Reshaping a minibinder's interface with cytochrome b-c1 complex subunit 7

The starting design is a 66-residue minibinder with three helices, and it lays the second of them across a largely helical surface of its target, cytochrome b-c1 complex subunit 7 from Aculeata. All structures here are computer models, and all effects on binding are predicted from them rather than measured.

Target sequence: MFTVRKLAFELSGYNKYGVYTHDMIDYTDPVVREALRRLPKDMLDARNFRIIRAMQLNFLKTYLPREKWVTFEQDLEYRYLGQYIKEIEAERAEIQKFGCLNYSDTDWPADKPI

Starting binder: MYAKFARSLRRVARRTNDPEFFRRMFYVLLHEYLYDLGSDSPEATRRAIRLFRRLLREVERRAAAQ

Along the binder's helix 2, R24, M25 and V28 gather around target Y14, while Y27 covers target A8, L11 and S12. Further on, H31 sits against target T21 and F72, E32 reaches target H22 and R79, L34 leans on target V4 and R5, and Y35 meets target L76 and R79. In the following loop, D40 forms a salt bridge with target R5. Helix 1 pairs K4 with target E89 and R11 with target D26.

Each step makes substitutions in the binder and is compared with the baseline, the best design up to that point.

The first step, Y27F with Y35N, is predicted to be neutral, and neither substitution is kept. Phenylalanine covers target A8, L11 and S12 just as tyrosine does, suggesting that the hydroxyl is dispensable. The smaller N35 gives up target L76 but stays against R79. Nearby, binder H31 picks up target F9, and binder D36 pairs with target R79, so gains and losses may cancel.

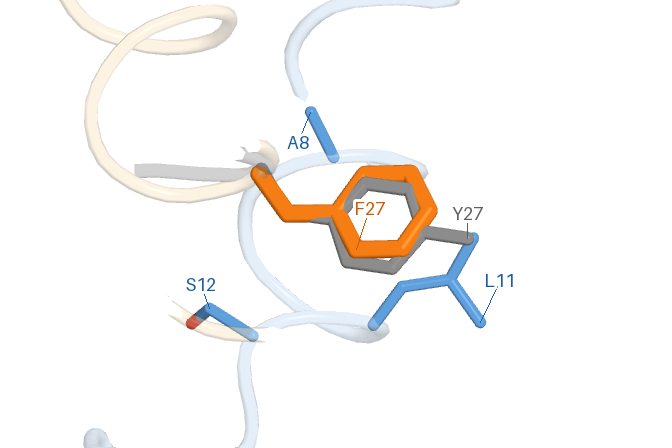
Y27F is shown with the old side chain in gray, the new one in orange, and target A8, L11 and S12 in blue. These views use one predicted model apiece and draw its polar contacts as dashes; some don't hold up in repeat predictions, and the text doesn't count them.

Next, E32K and D40S are predicted to diminish binding sharply. Binder E32 hydrogen bonds to target H22 and pairs with target R79, while D40 holds target R5 and the backbone of target V4. The variant has no reliable docked position, so its contacts are unknown. Plausibly, removing both negative charges and bringing a lysine toward an arginine spoils the electrostatic match.

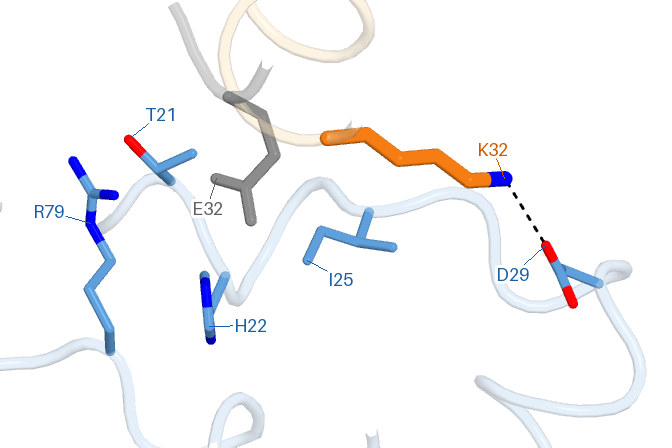
E32K is shown among target T21, H22, I25, D29 and R79.

With R15Y and H31F, the design ranks far lower. R15, in helix 1, only grazes target Y27 and T28, whereas H31 hydrogen bonds to target D75 and the backbone of target R5. Phenylalanine brings a larger rigid ring that cannot make those bonds and may fit poorly, but the uncertain model leaves either substitution suspect.

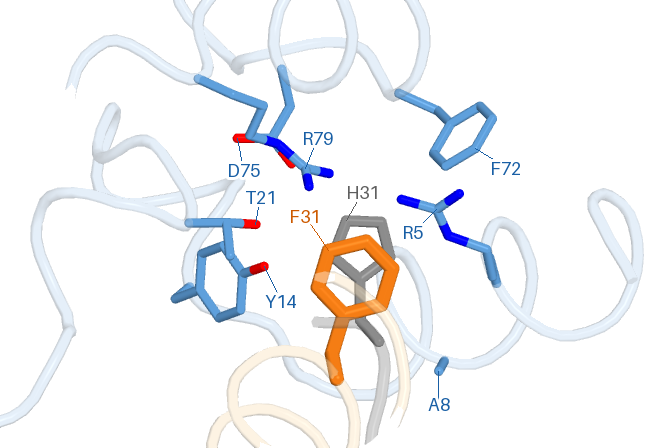
H31F appears with target R5, A8, Y14, T21, F72, D75 and R79.

Combining Y27F with H31L is predicted to boost binding, and both enter the baseline. F27 preserves the tyrosine's packing. L31 trades the histidine's hydrogen bonds and its contact with target F72 for packing against target R5, F9 and T21. Binder R23 gains a hydrogen bond to the backbone of target L11, while R24 loses its bond to target S12 and L30 eases off target A8. Leucine may suit this partly nonpolar pocket, since buried polar groups pay a price for shedding water, though H31L is not tested alone.

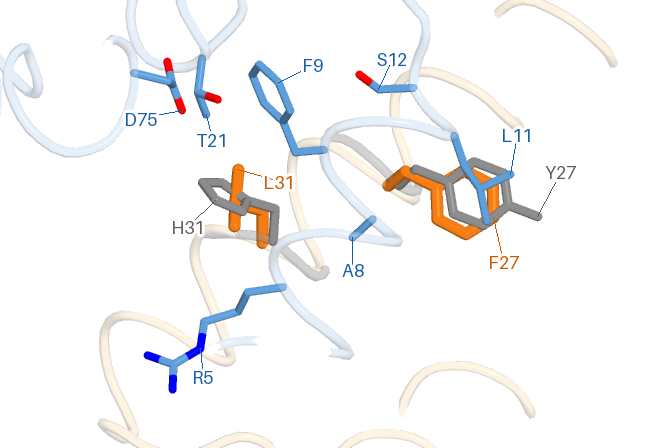
H31L and Y27F are drawn with target R5, A8, F9, L11, S12, T21 and D75.

The modelled interface deteriorates badly with F27V and V28W. Valine probably cannot span the target patch from A8 to S12 as an aromatic ring does, and tryptophan may crowd the space V28 occupies beside target Y14 and M24. No convincing complex emerges, a reminder that hydrophobic side chains are not interchangeable.

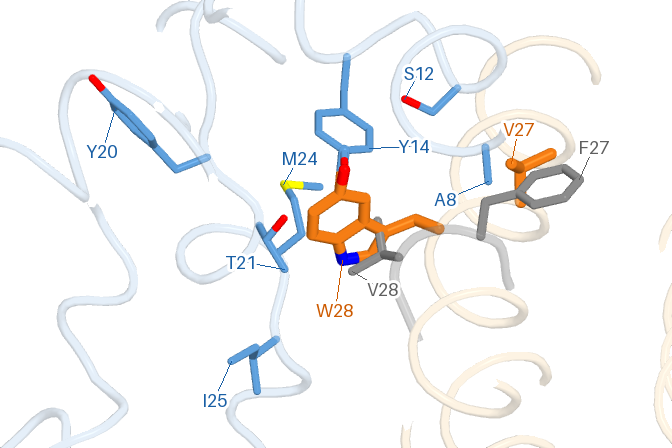
V28W and F27V are shown near target A8, S12, Y14, Y20, T21, M24 and I25.

Y35E with A65R ranks about level with the baseline, which stays unchanged. E35 still rests against target R79 and adds a salt bridge to it, while position 65, in helix 3, has no lasting target contact in either form. The new charge pair may be offset by lost packing between binder R11, R15 and M25 and target D29, T28 and M24, respectively.

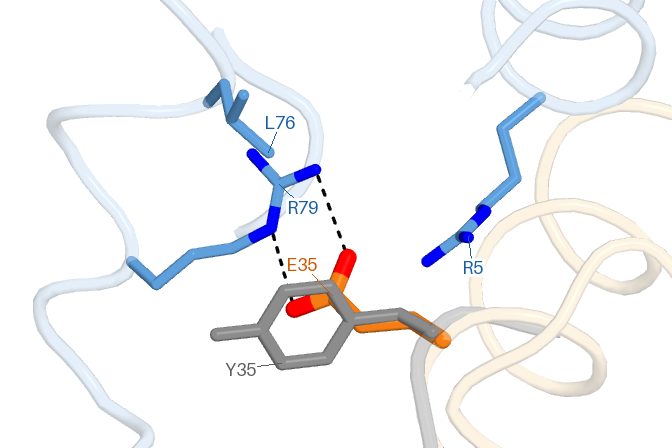
Y35E appears beside target R5, L76 and R79.

A design carrying R24M and E32M is expected to be a much weaker binder. In the baseline, R24 lies against target Y14, and E32 bonds to target H22 and R79. Methionine offers a flexible chain for packing but cannot stand in for a carboxylate, which may be why the variant finds no dependable placement.

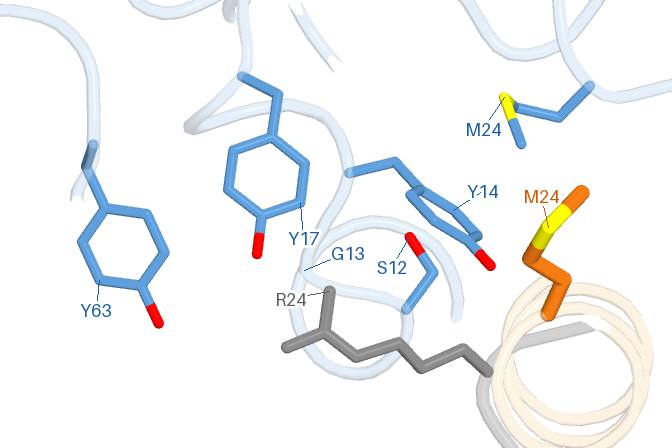
R24M is overlaid on the earlier design's pose, with target S12, G13, Y14, Y17, M24 and Y63.

In helix 1, K4Q and R15L are predicted to be strongly deleterious. K4 forms a salt bridge with target E89, and in this baseline R15 pairs with target D26 and hydrogen bonds to target T28. The new contacts cannot be read reliably, but both replacements are uncharged, so this helix probably loses attraction to the acidic residues opposite.

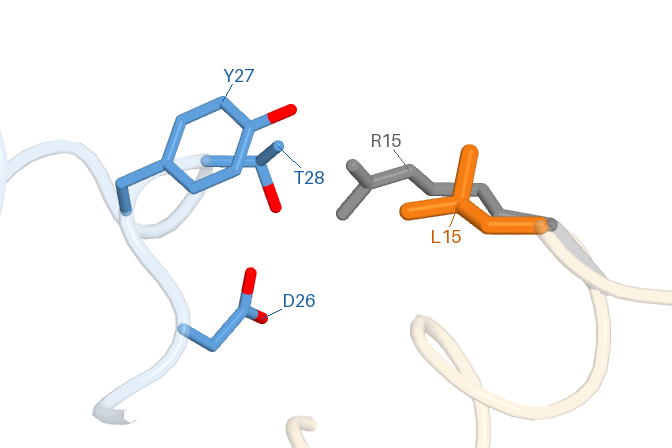
R15L is overlaid on the earlier design's pose beside target D26, Y27 and T28.

With Y35N and D36E, the modelled interface improves, and both are carried forward. N35 keeps contact with target R79 and uses its small amide to hydrogen bond to target R5. E36 just brushes target R79, where D36 had no steady partner. Binder R24 regains its bond to the backbone of target S12, although R11 loses packing with target D29, and E32 with target T21 and I25. Y35N was part of a neutral pair earlier, so the gain may depend on E36 or on the L31 now present.

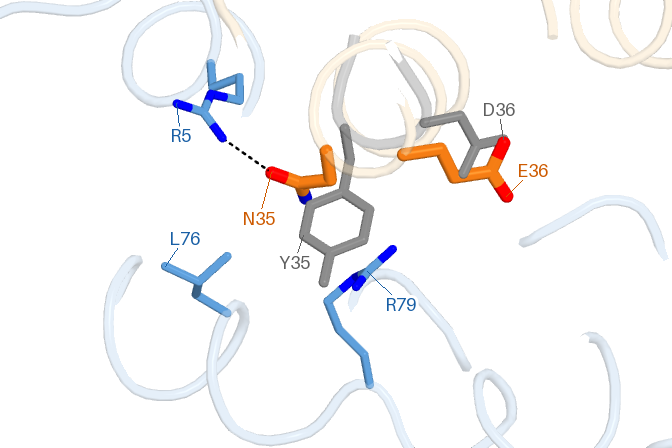
Y35N and D36E are drawn with target R5, L76 and R79.

F21Q with R24E ranks far lower. F21 only skims target Y14, but R24 lies against that ring and bonds to the backbone of target S12. Glutamate is shorter, opposite in charge and unable to donate a hydrogen bond, and losing F21 might also loosen the binder's own packing. The model is too uncertain to separate these possibilities.

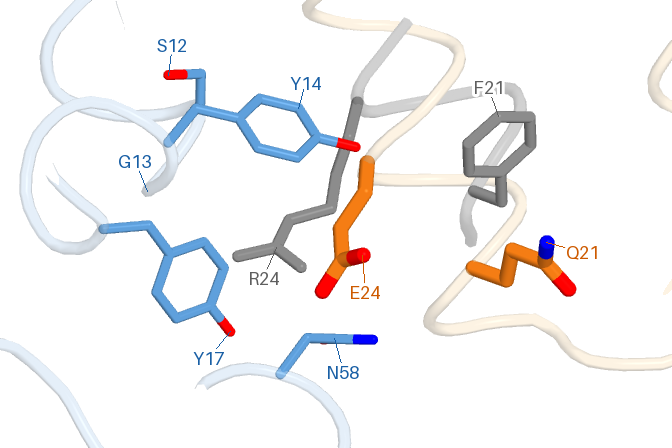
R24E and F21Q appear with target S12, G13, Y14, Y17 and N58.

The pair E36N and L56E is predicted to be beneficial and joins the baseline. N36 turns a glancing contact with target R79 into a hydrogen bond, suggesting that geometry can matter more here than charge. Binder E32 recovers its packing against target I25, and D40 bonds to the backbone of target V4. Position 56, in helix 3, makes no steady target contact before or after, so the contacts do not explain any share it has.

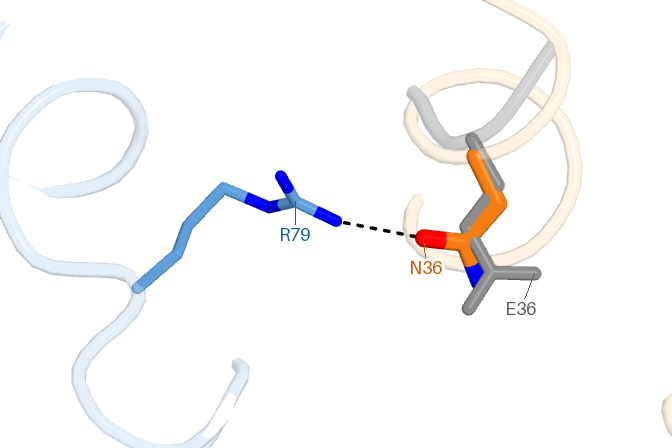
E36N is shown beside target R79.

Introducing L34E and S39T is predicted to diminish binding greatly, leaving no well-defined complex. L34 provides a nonpolar surface for target V4 and R5, while S39, in the loop, scarcely reaches target R5. A glutamate near an arginine looks attractive, but it probably sacrifices packing against the valine and the arginine's hydrocarbon stem.

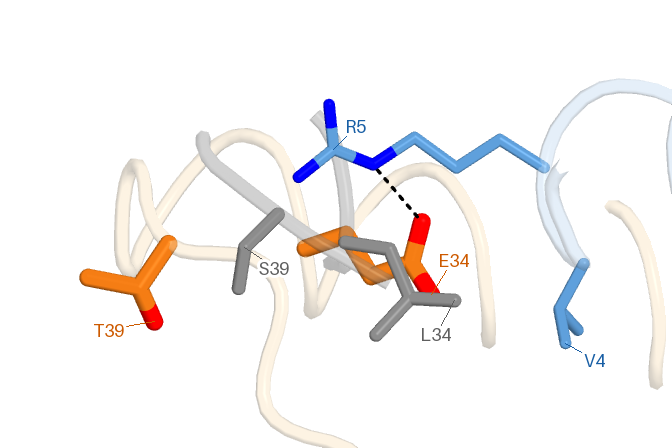
L34E and S39T are drawn with target V4 and R5.

With L31Y and N35E, the design is expected to be a far weaker binder. Y31 exchanges target F9 for F72 and hydrogen bonds to target D75, much like the original histidine. E35 replaces the hydrogen bond to target R5 with a salt bridge and adds packing against target R5 and L76. Binder R24 and L30 also gain contacts, with target G13 and A8. These contacts do not explain the result, although the cost of burying bulky or charged polar groups might.

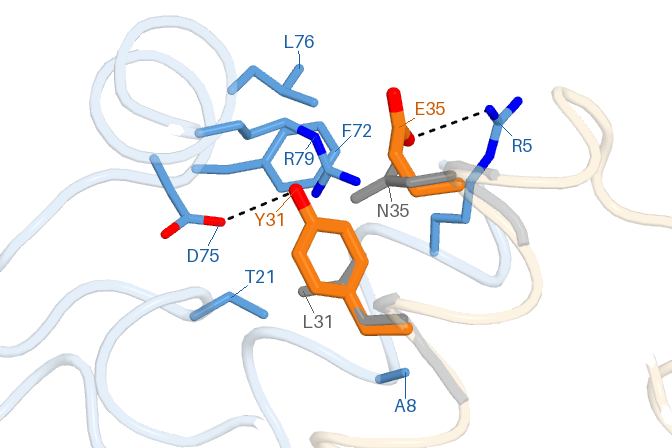
L31Y and N35E appear among target R5, A8, T21, F72, D75, L76 and R79.

After E32H and N35P, the modelled interface deteriorates severely, and the binder's position becomes uncertain. Histidine lacks the negative charge that pairs E32 with target R79. Proline cannot reproduce the hydrogen bond from N35 to target R5 and, having no backbone amide hydrogen, may distort helix 2.

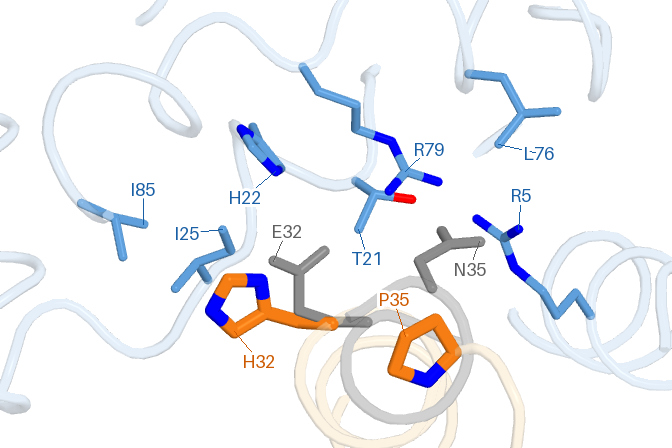
E32H and N35P are shown with target R5, T21, H22, I25, L76, R79 and I85.

R23H together with L34D is predicted to be highly deleterious. R23 now makes only slight contact with target L11, whereas L34 rests on target V4 and R5. No trustworthy arrangement is found, but a short, charged aspartate seems as poor a substitute for that nonpolar packing as glutamate did.

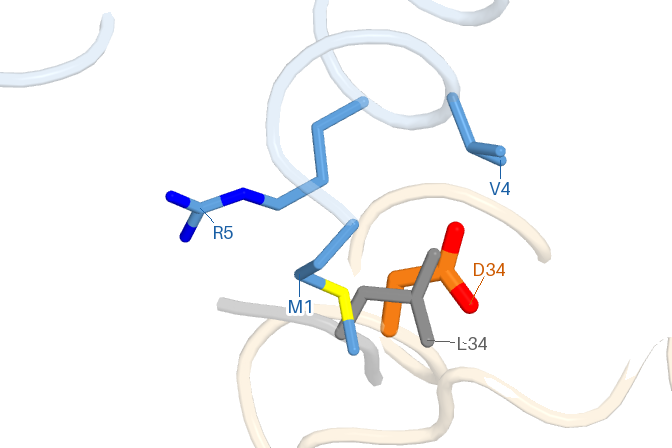
L34D is drawn beside target M1, V4 and R5.

The step to L31Q and L34A ranks far below the baseline. The two leucines lie about a helical turn apart, and both touch target R5. Glutamine would bring a polar amide toward target F9, and alanine would probably fall short of target V4. Thinning this hydrophobic strip may explain why the model cannot place the binder securely.

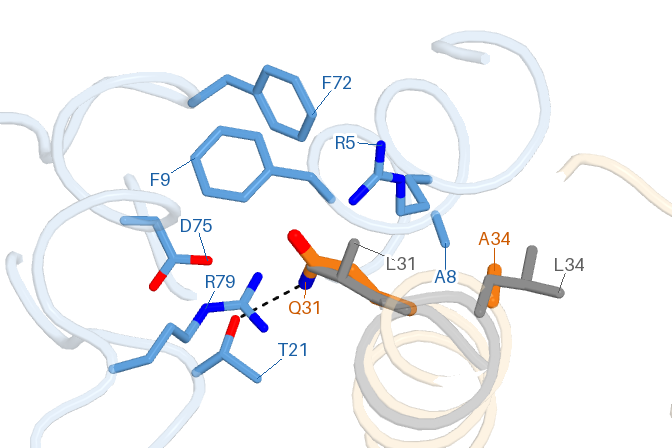
L31Q and L34A appear with target R5, A8, F9, T21, F72, D75 and R79.

E32Y and G38D are predicted to diminish binding steeply, with no clear docking solution. Tyrosine puts a large uncharged ring where E32 links target H22 and R79. G38 hardly contacts target R5, but glycine permits backbone angles that other residues resist, so replacing it could disturb the loop carrying binder D40.

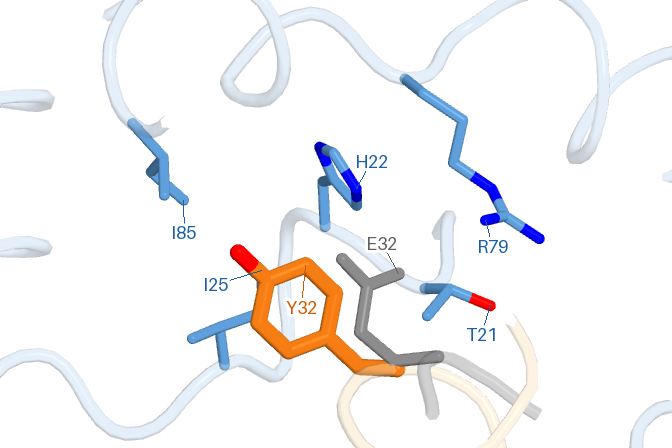
E32Y is shown among target T21, H22, I25, R79 and I85.

A much weaker binder is expected from L31I and E32K. Lysine again reverses the charge facing target R79. Isoleucine stays hydrophobic but branches closer to the backbone, and may fit differently against target R5, F9 and T21. With the charge reversal alongside it and no reliable structure, its own effect remains unknown.

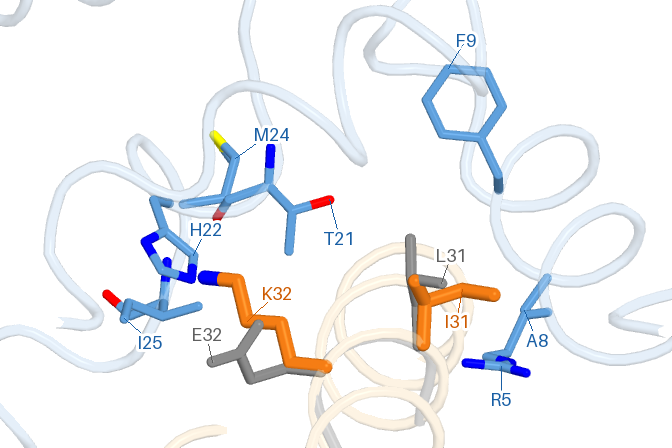
L31I and E32K are overlaid on the earlier design's pose, with target R5, A8, F9, T21, H22, M24 and I25.

L30Q with L31N is predicted to be strongly deleterious. L30 only lightly touches target A8, while L31 nestles against target R5, F9 and T21. The variant's placement is unresolved, but two polar amides would plausibly erode the hydrophobic surface of helix 2.

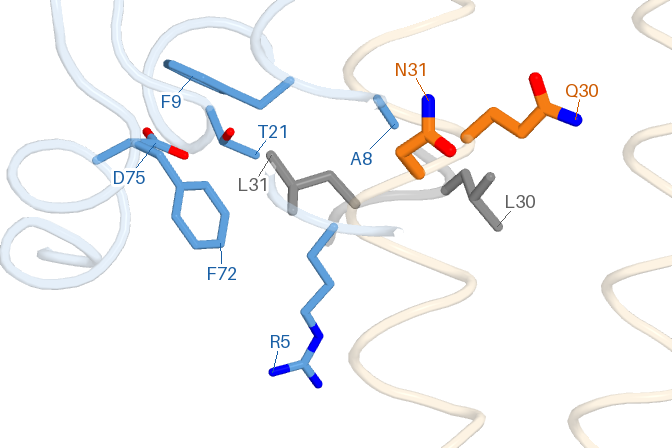
L31N and L30Q are drawn with target R5, A8, F9, T21, F72 and D75.

The best design overall is the baseline established by E36N and L56E. Relative to the start it carries Y27F, H31L, Y35N, D36N and L56E. It ranks far higher than the starting design, and its interface is predicted with confidence.

Final binder: MYAKFARSLRRVARRTNDPEFFRRMFFVLLLEYLNNLGSDSPEATRRAIRLFRRLEREVERRAAAQ

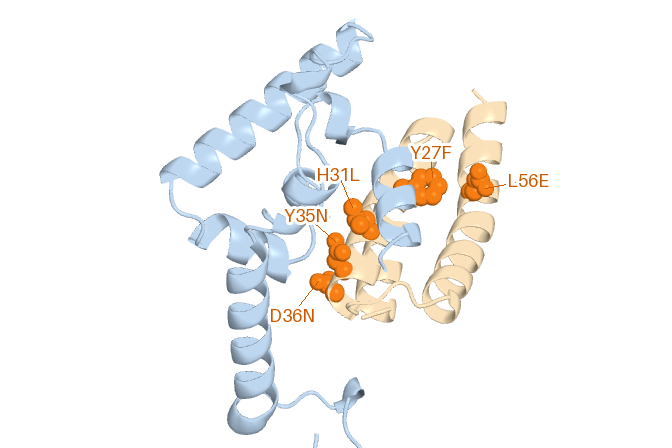
The final complex is shown with the target in pale blue, the binder in pale orange, and side chains that differ from the start as orange spheres.

Against this target, the predictions favor a hydrophobic face on binder helix 2: an aromatic ring at 27 over target A8, L11 and S12, M25 and a compact V28 beside target Y14, leucine at 31 against target R5, F9 and T21, and leucine at 34 on target V4 and R5. Around that face they favor well-matched polar groups. Binder E32 and D40 answer target R79 and R5, asparagines at 35 and 36 hydrogen bond to target R5 and R79, and R24 engages target S12 and Y14. On helix 1, K4 meets target E89, while S8 and R11 meet target D26.

Because the substitutions come in pairs, the lessons for single positions are inferences. With that caution, the predictions argue against removing the acids at 32 and 40, the arginine at 24 or the positive charges at 4 and 15. They also disfavor large rings or polar amides at 31, acidic or tiny residues at 34, shrinking 27 while enlarging 28, and proline within helix 2.